Researcher: The target is N-acetylmuramoyl-L-alanine amidase, possibly just one domain of it: MREATNYIVVHCSASPASAAHVDAKEIDRWHRKRGWLKIGYHFVITRDAVLQKGRDLDAPGAHVQGHNHEAIGICLVGGTKDDWKTPEDNFTHRQLALLHVILKELRSFYPKANIVGHWELDPKKACPVFDIRKYLADRPELAPVS

The starting design is a 76-residue minibinder: MLANIVKILLEEMGIPVLVIFPDPNKKDKDGKPVYERVRLNPDTTSEEERAEVLKRLAEAEKAEDLFSIVIKVLPQ

The two are predicted to dock like this:
Amino acid sequence: MREATNYIVVHCSASPASAAHVDAKEIDRWHRKRGWLKIGYHFVITRDAVLQKGRDLDAPGAHVQGHNHEAIGICLVGGTKDDWKTPEDNFTHRQLALLHVILKELRSFYPKANIVGHWELDPKKACPVFDIRKYLADRPELAPVS
Amino acid sequence: MLANIVKILLEEMGIPVLVIFPDPNKKDKDGKPVYERVRLNPDTTSEEERAEVLKRLAEAEKAEDLFSIVIKVLPQ
């Protein structure tokens, strides 16, 4: 079980907008091939704005080295051009609306948690590619409660 | 959690939602879950139907099944 929740970390799958097959089941396959027991994220938001459950909310994730015991992970499917490499902000308005509601619900449980992009805890990453700081600034109800 | 996300989408955001989940009270002849597939509309779905779907979704959420629950934000 996670003893604390200091972060809610937003990720992308680093996959193209055109890769309609990428979902929690596909990511679970990727993560198991890396040697993990199952998908490392708690939630997945697909290209069609489908919320899928990953790990149980109370379980540690496997999505951010050094922080998995204190962080909830949310993965938006997308984030690259068709080469599966070049960063591209290709998230849909529906994906971002769903993310907002997920974050609002999580905020009610974790009033002090910091909502961050993966790159803020691992600066070598571009993940989640879209401008998470502006996204949060535009949605002040998501700010942590002091 | 998931049931409340659906509630917020419908009631606060006015966004129609498709939910797909294993019915906690039904099994097929092979003992596998029977899936519910329900479209919830903020304007036309009755309070009674919403409450019943959200209750069953909350019950299904407690079962450990990584890929069984689908919540899809629909176009307006």
């Amino acid at each position: 079980m996670r003893e604390a929740t200091n972060y809610i970390v937003v990720h992308c799958s680093a996959s193209p907008a055109s890769a309609a097959h990428v979902d929690a089941k596909e990511i679970d396959r990727w993560h198991r091939k890396r040697g993990w027991l199952k998908i490392g994220y708690h939630f997945v938001i697909t290209r069609d704005a489908v919320l899928q459950k990953g790990r149980d909310l109370d379980a540690p994730g496997a999505h951010v080295q050094g922080h998995n015991h204190e962080a909830i992970g949310i993965c938006l499917v997308g984030g690259t051009k068709d080469d599966w490499k070049t960063p591209e902000d290709n998230f849909t308005h529906r994906q971002l609306a769903l993310l907002h509601v997920i974050l609002k619900e999580l905020r009610s449980f974790y009033p002090k948690a910091n909502i961050v992009g993966h790159w803020e805890l691992d600066p070598k990453k571009a993940c989640p590619v879209f401008d998470i700081r502006k996204y949060l600034a535009d949605r002040p109800e998501l700010a942590p409660v002091s | 959690m998931l049931a409340n996300i659906v509630k917020i989408l419908l009631e606060e955001m006015g966004i129609p939602v498709l939910v797909i989940f294993p019915d906690p009270n039904k099994k097929d002849k092979d003992g596998k879950p029977v899936y519910e597939r329900v479209r919830l509309n903020p304007d036309t779905t009755s309070e009674e139907e919403r409450a019943e779907v959200l209750k069953r979704l909350a019950e299904a959420e407690k079962a450990e099944d990584l890929f069984s629950i689908v919540i899809k934000v629909l176009p307006q």

How does it sit?

Modeller: The structures and the verdicts on binding are all computed, with no experiment behind them. The binder's first helix lies against the target helix carrying Val101, Lys104 and Glu105, with binder Met1 tucked beside target Phe43. Its third strand pairs with a target strand, binder Ile71 and Val73 making backbone hydrogen bonds to Leu51 and Ala49. The loop before that strand touches the target through binder Leu66 and Phe67.

Researcher: What happens with I5W and E61Q?

Modeller: The mutant ranks far lower, with no reliable placement on the target. Ile5, in the first helix, fits among target Leu51, Val101, Ile102 and Glu105, where tryptophan may be too bulky. Glu61, in the second helix, has a backbone hydrogen bond with target Lys53, and its substitution could also contribute.

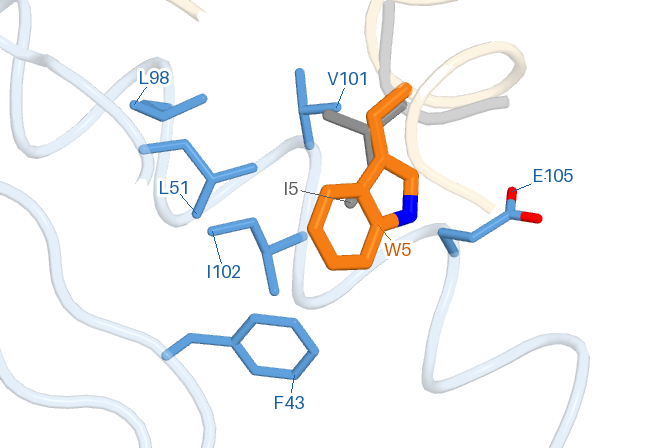
I5W near target Leu51, Val101 and Ile102, with the old side chain gray, the new one orange and target residues blue. In every panel, a dashed line is a polar contact in that particular model; some don't hold up in repeat predictions, and the text doesn't count them.

Researcher: And E61F, A63G and I71L?

Modeller: They are disfavored by the calculation. Phe61 trades the hydrogen bond for packing against target Lys53, and Gly63 loses a faint touch there. Leu71 keeps the strand pairing and adds target Leu98. Glycine may loosen the loop, but the contacts give no clear cause.

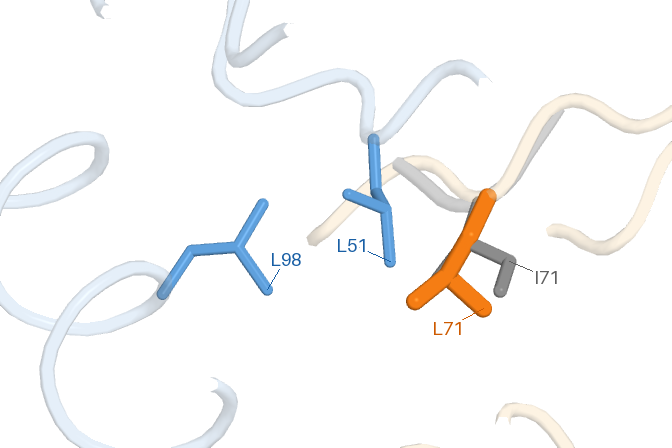
I71L with target Leu51 and Leu98.

Researcher: What about I8R and M13E, in the first helix?

Modeller: The pair is predicted to stabilize the complex and becomes the working design. Both old side chains pack against target Val101. The new ones keep that contact and add salt bridges, Arg8 to target Glu105 and Glu13 to target Lys104. Matching these charges probably outweighs Arg8's closeness to the positive Lys104.

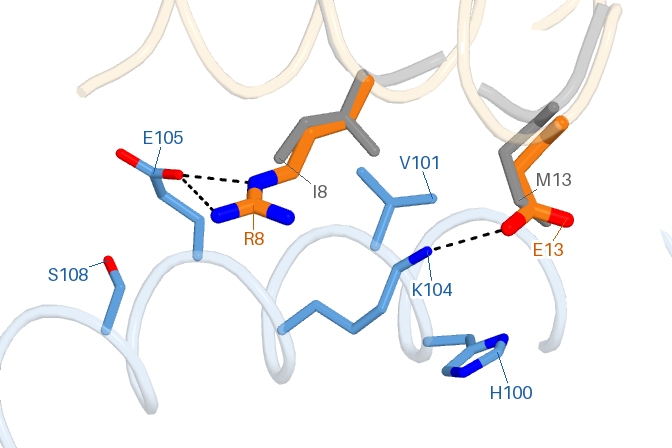
I8R and M13E with target Val101, Lys104 and Glu105.

Researcher: How do M1L and I5L fare?

Modeller: They are strongly disfavored by the calculation. Leu1 keeps methionine's partners, target Phe43, Glu105, Leu106 and Phe109, but Leu5 loses target Leu51 and Glu105. Isoleucine's branching may fit better, though the binder's strand also loses contacts with target Asp48 and Arg94.

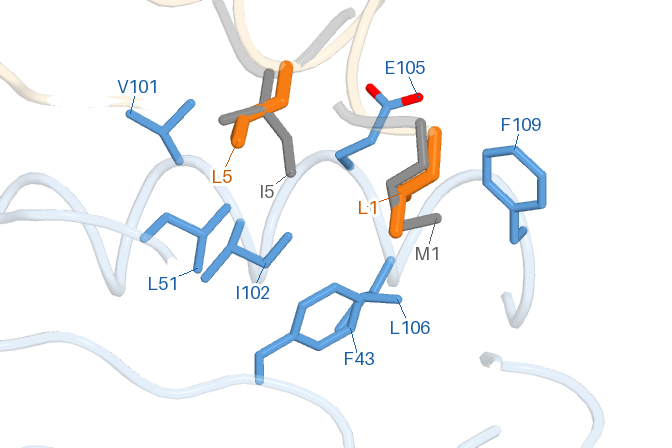
M1L and I5L with target Phe43, Leu51, Val101 and Ile102.

Researcher: Suppose the substitutions are E13L and E61Q.

Modeller: That mutant ranks much lower. Leu13 still rests on target Val101 but has no charge to pair with Lys104, while position 61 only grazes target Lys53 either way. The missing salt bridge is the likelier cause, although binder Lys72 also loses its bridge to target Asp48.

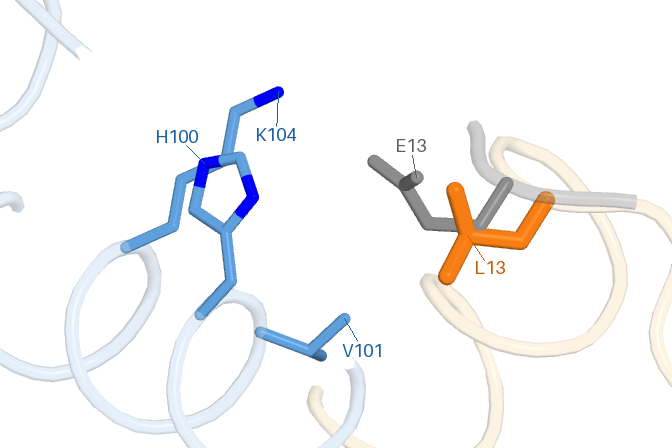
E13L with target Val101 and Lys104.

Researcher: And E13Q with I71V?

Modeller: These are predicted to destabilize the complex. Val71 keeps the backbone pairing and packing with target Leu51. Gln13 resembles glutamate in shape and still touches target Val101, yet loses the Lys104 salt bridge, which suggests the charge matters.

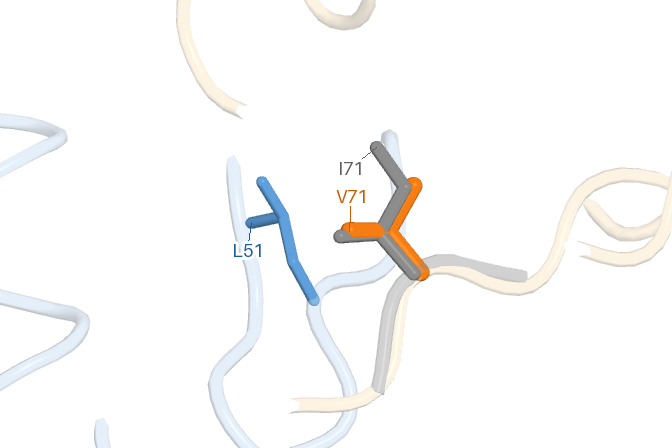
I71V with target Leu51.

Researcher: What do L2I, E13L and V73L do?

Modeller: Together they rank lower. In the first helix, position 2 shifts from target Leu51 to Phe43 and Lys53, while Leu13 gives up the salt bridge and scarcely reaches target Val101. Leu73 loses the backbone pairing with target Ala49 and the packing on Arg94. Either region could be responsible.

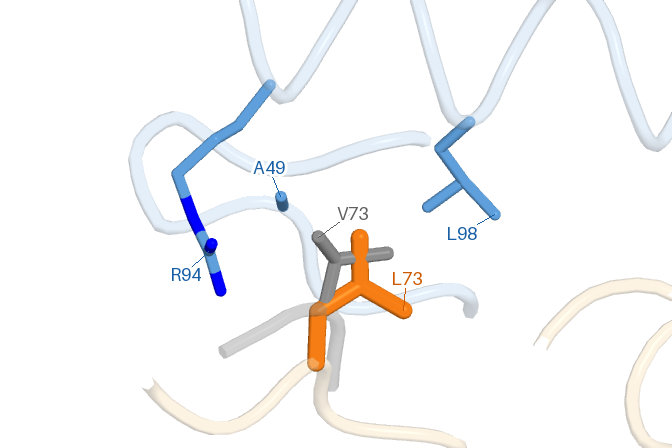
V73L with target Ala49, Arg94 and Leu98.

Researcher: How about V70I and V73H, in the third strand?

Modeller: The calculation disfavors them heavily. Ile70 packs against target Val50, which valine only brushes. His73 keeps a backbone hydrogen bond to target Arg94, but loses the Ala49 pairing and the packing on Arg94 and Leu98. A bulky, polar ring probably suits this spot less than compact, strand-friendly valine.

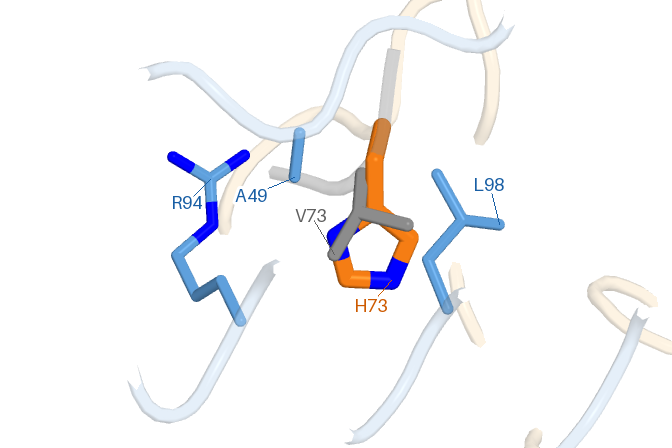
V73H with target Ala49, Arg94 and Leu98.

Researcher: What comes of M1Y and V70F?

Modeller: The mutant ranks lower. Phe70 gains packing on target Val50 and Gln52, but Tyr1 leaves Phe43, Glu105, Leu106 and Phe109 for target Leu57. Flexible methionine may settle into that largely hydrophobic patch where a rigid ring cannot.

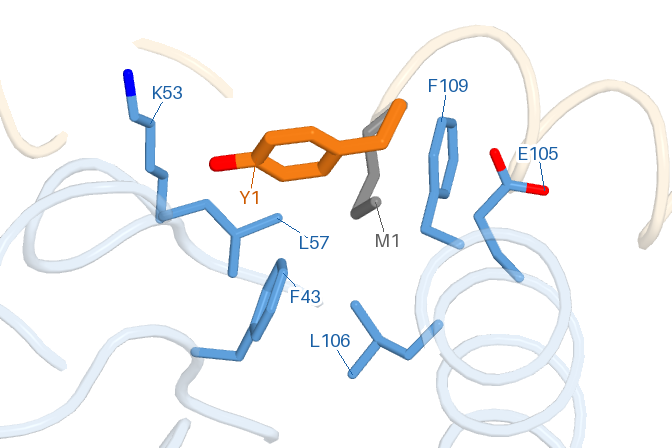
M1Y with target Phe43, Leu57, Leu106 and Phe109.

Researcher: And R8N plus I69V?

Modeller: They are predicted to destabilize the complex considerably. Loop position 69 hardly touches target Leu51 before or after. Short, neutral Asn8 loses the salt bridge to target Glu105 and most of arginine's packing, making it the more plausible cause.

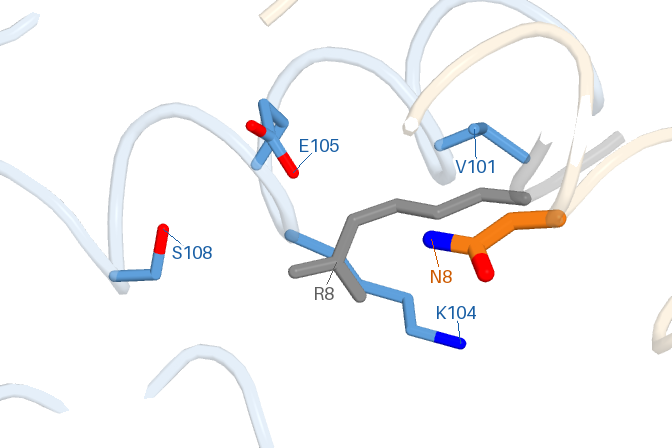
R8N with target Val101, Lys104 and Glu105.

Researcher: What if R8N comes with E13S?

Modeller: That ranks far lower too. Both side chains now only skim the target helix, and their salt bridges to Glu105 and Lys104 disappear. New contacts from binder Glu61, Leu66 and Val70 apparently cannot compensate.

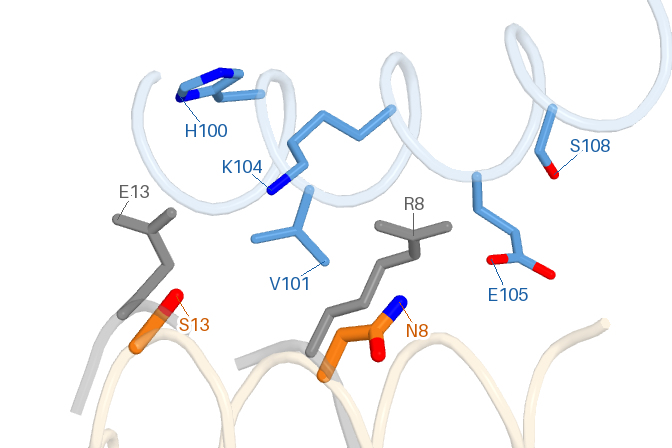
R8N and E13S with target Val101, Lys104 and Glu105.

Researcher: How do L66S, F67D and V70T compare?

Modeller: They are favored by the calculation, so this mutant is now the working design. In the loop, Leu66 gives up packing on target Gly54, and Phe67 on target Ala24, Lys25 and Asp28. Instead, Ser66 hydrogen-bonds to target Lys53 and Asp67 forms a salt bridge with it, despite the like charge of nearby target Asp56. Thr70 packs on target Val50. Polar partners seem to suit Lys53, though the credit cannot be divided.

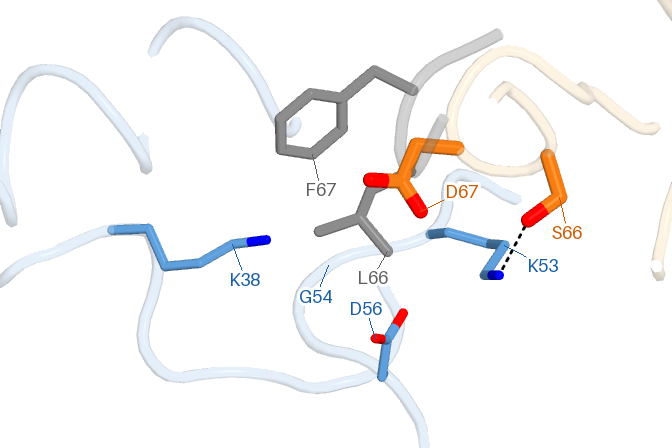
F67D and L66S near target Lys53, Gly54 and Asp56, with the old binder laid onto the new pose.

Researcher: What about D67V and K72L?

Modeller: A large destabilization is predicted. Val67 cannot form the salt bridge to target Lys53. On the strand, Leu72 keeps target Val50 but loses lysine's packing and salt bridge with Asp48. Replacing two polar interactions with hydrocarbon may explain it, and binder Ile5 also slips off target Val101.

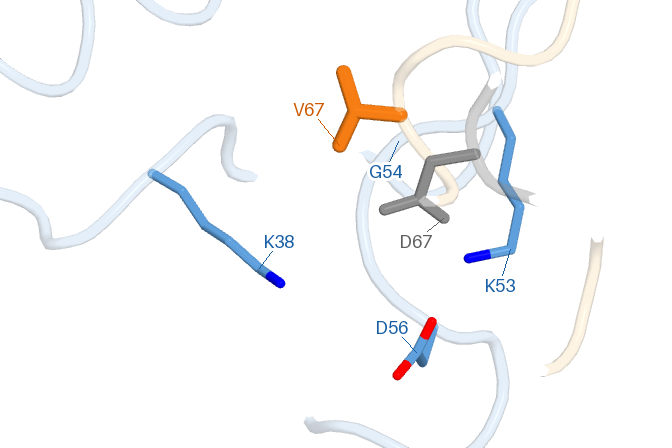
D67V with target Lys53, Gly54 and Asp56.

Researcher: And N4Y, L9I and E12Q, in the first helix?

Modeller: The mutant is sharply disfavored, and no trustworthy arrangement emerges. In the working design, Asn4 hydrogen-bonds to target Glu105, Leu9 packs on target Leu98 and Val101, and Glu12 pairs with target Lys104. Added bulk, altered branching or lost charge could each disturb that face.

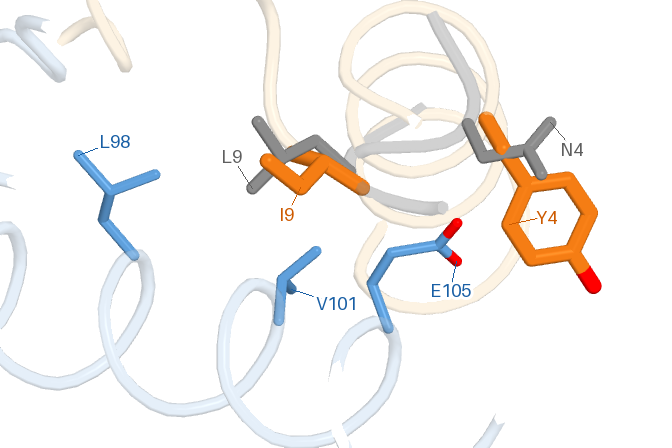
L9I and N4Y near target Leu98, Val101 and Glu105, with the mutant laid onto the earlier design's pose.

Researcher: What happens with R8N and D67N?

Modeller: It ranks much lower. The neutral amides lose the salt bridges to target Glu105 and Lys53 respectively. Binder Glu13 also loses its bridge to target Lys104, so the effect seems to spread along the helix.

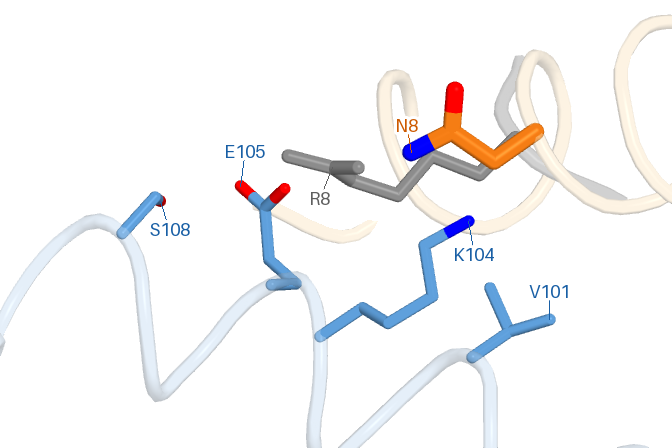
R8N with target Val101, Lys104 and Glu105.

Researcher: How does M1A with L74R do?

Modeller: The calculation strongly disfavors it. Ala1 is probably too small to fill methionine's place against target Phe43, Glu105 and Leu106. Loop position 74 only grazes target Arg94 either way, though arginine brings a like charge near it. Binder Asp67's salt bridge goes too.

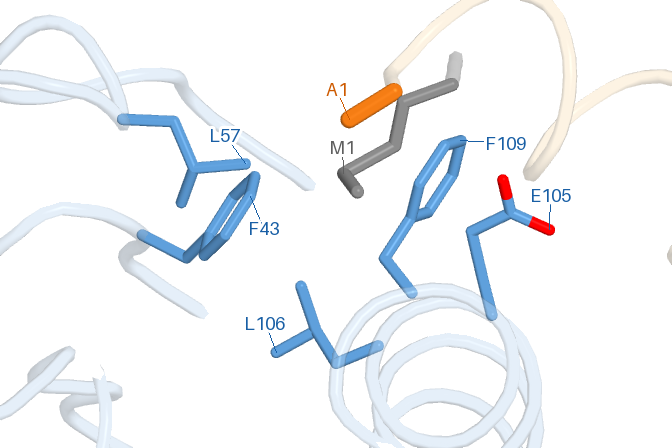
M1A with target Phe43, Glu105 and Leu106.

Researcher: And E59A with K72Q?

Modeller: This pair ranks higher and is carried forward as the working design. Position 59, in the second helix, has no lasting target contact before or after. Gln72 keeps target Val50 and exchanges the Asp48 salt bridge for a hydrogen bond to that residue's backbone. The bridge therefore looks dispensable, but the contacts do not clearly explain the gain, especially as binder Ile5 and Leu9 lose some packing.

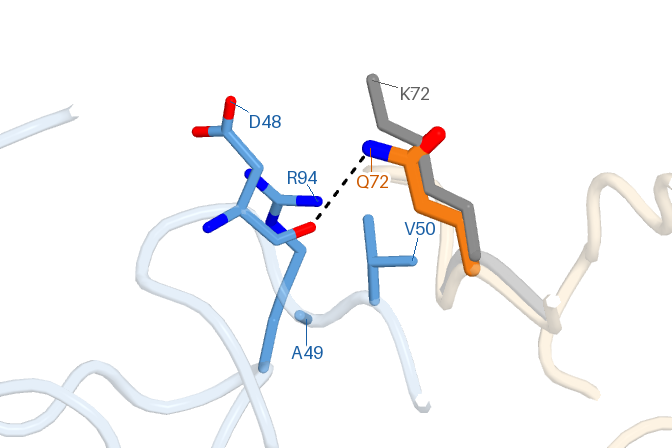
K72Q with target Asp48 and Val50.

Researcher: What about L2F and D43K?

Modeller: The ranking is essentially unchanged, and the working design stays. Phe2 packs on target Phe43 and Leu51, whereas Leu2 now lies against Lys53. Binder position 43, in a loop, stays clear of the target. The aromatic contact brings no evident net benefit.

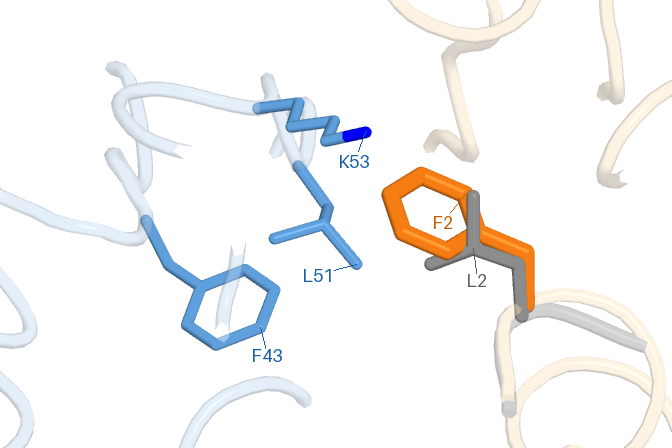
L2F with target Phe43, Leu51 and Lys53.

Researcher: Which design is best overall?

Modeller: The one carrying I8R, M13E, E59A, L66S, F67D, V70T and K72Q. It ranks far above the start, with a confidently predicted interface: MLANIVKRLLEEEGIPVLVIFPDPNKKDKDGKPVYERVRLNPDTTSEEERAEVLKRLAAAEKAEDSDSITIQVLPQ

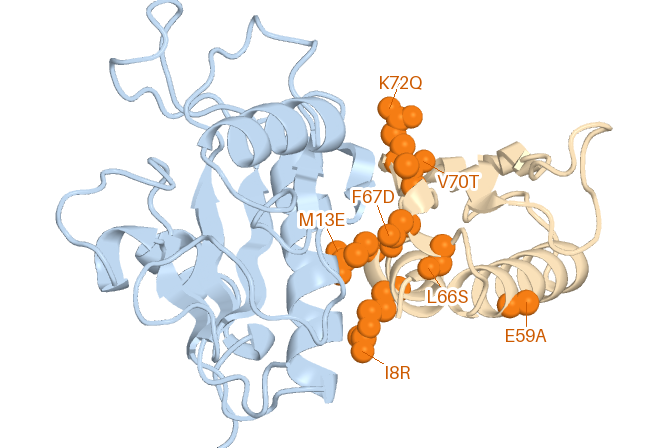
The final complex, with the target pale blue, the binder pale orange and side chains that differ from the start as orange spheres.

Researcher: So what does this target want from a binder?

Modeller: The predictions favor a closely fitted hydrophobic center edged with complementary charges, though every mutant combines substitutions, so individual roles are inferred. In the binder, that means flexible Met1 against target Phe43 and Leu106, with Ile5 and Leu9 against target Val101. Beside them, Asn4 and a long, positive Arg8 meet target Glu105, while acidic Glu12 and Glu13 meet target Lys104.

Along the binder's strand, the predictions favor branched Ile71 and compact Val73 pairing with target Leu51 and Ala49, Thr70 against target Val50, and polar Gln72 near target Asp48. The loop does best with small polar residues, particularly Asp67 facing target Lys53.

The calculation argues against resizing or reshaping the side chains at binder positions 1, 5 and 73, and against neutralizing positions 8, 13 and 67. Extra hydrophobic contact alone is no guarantee of a better predicted complex.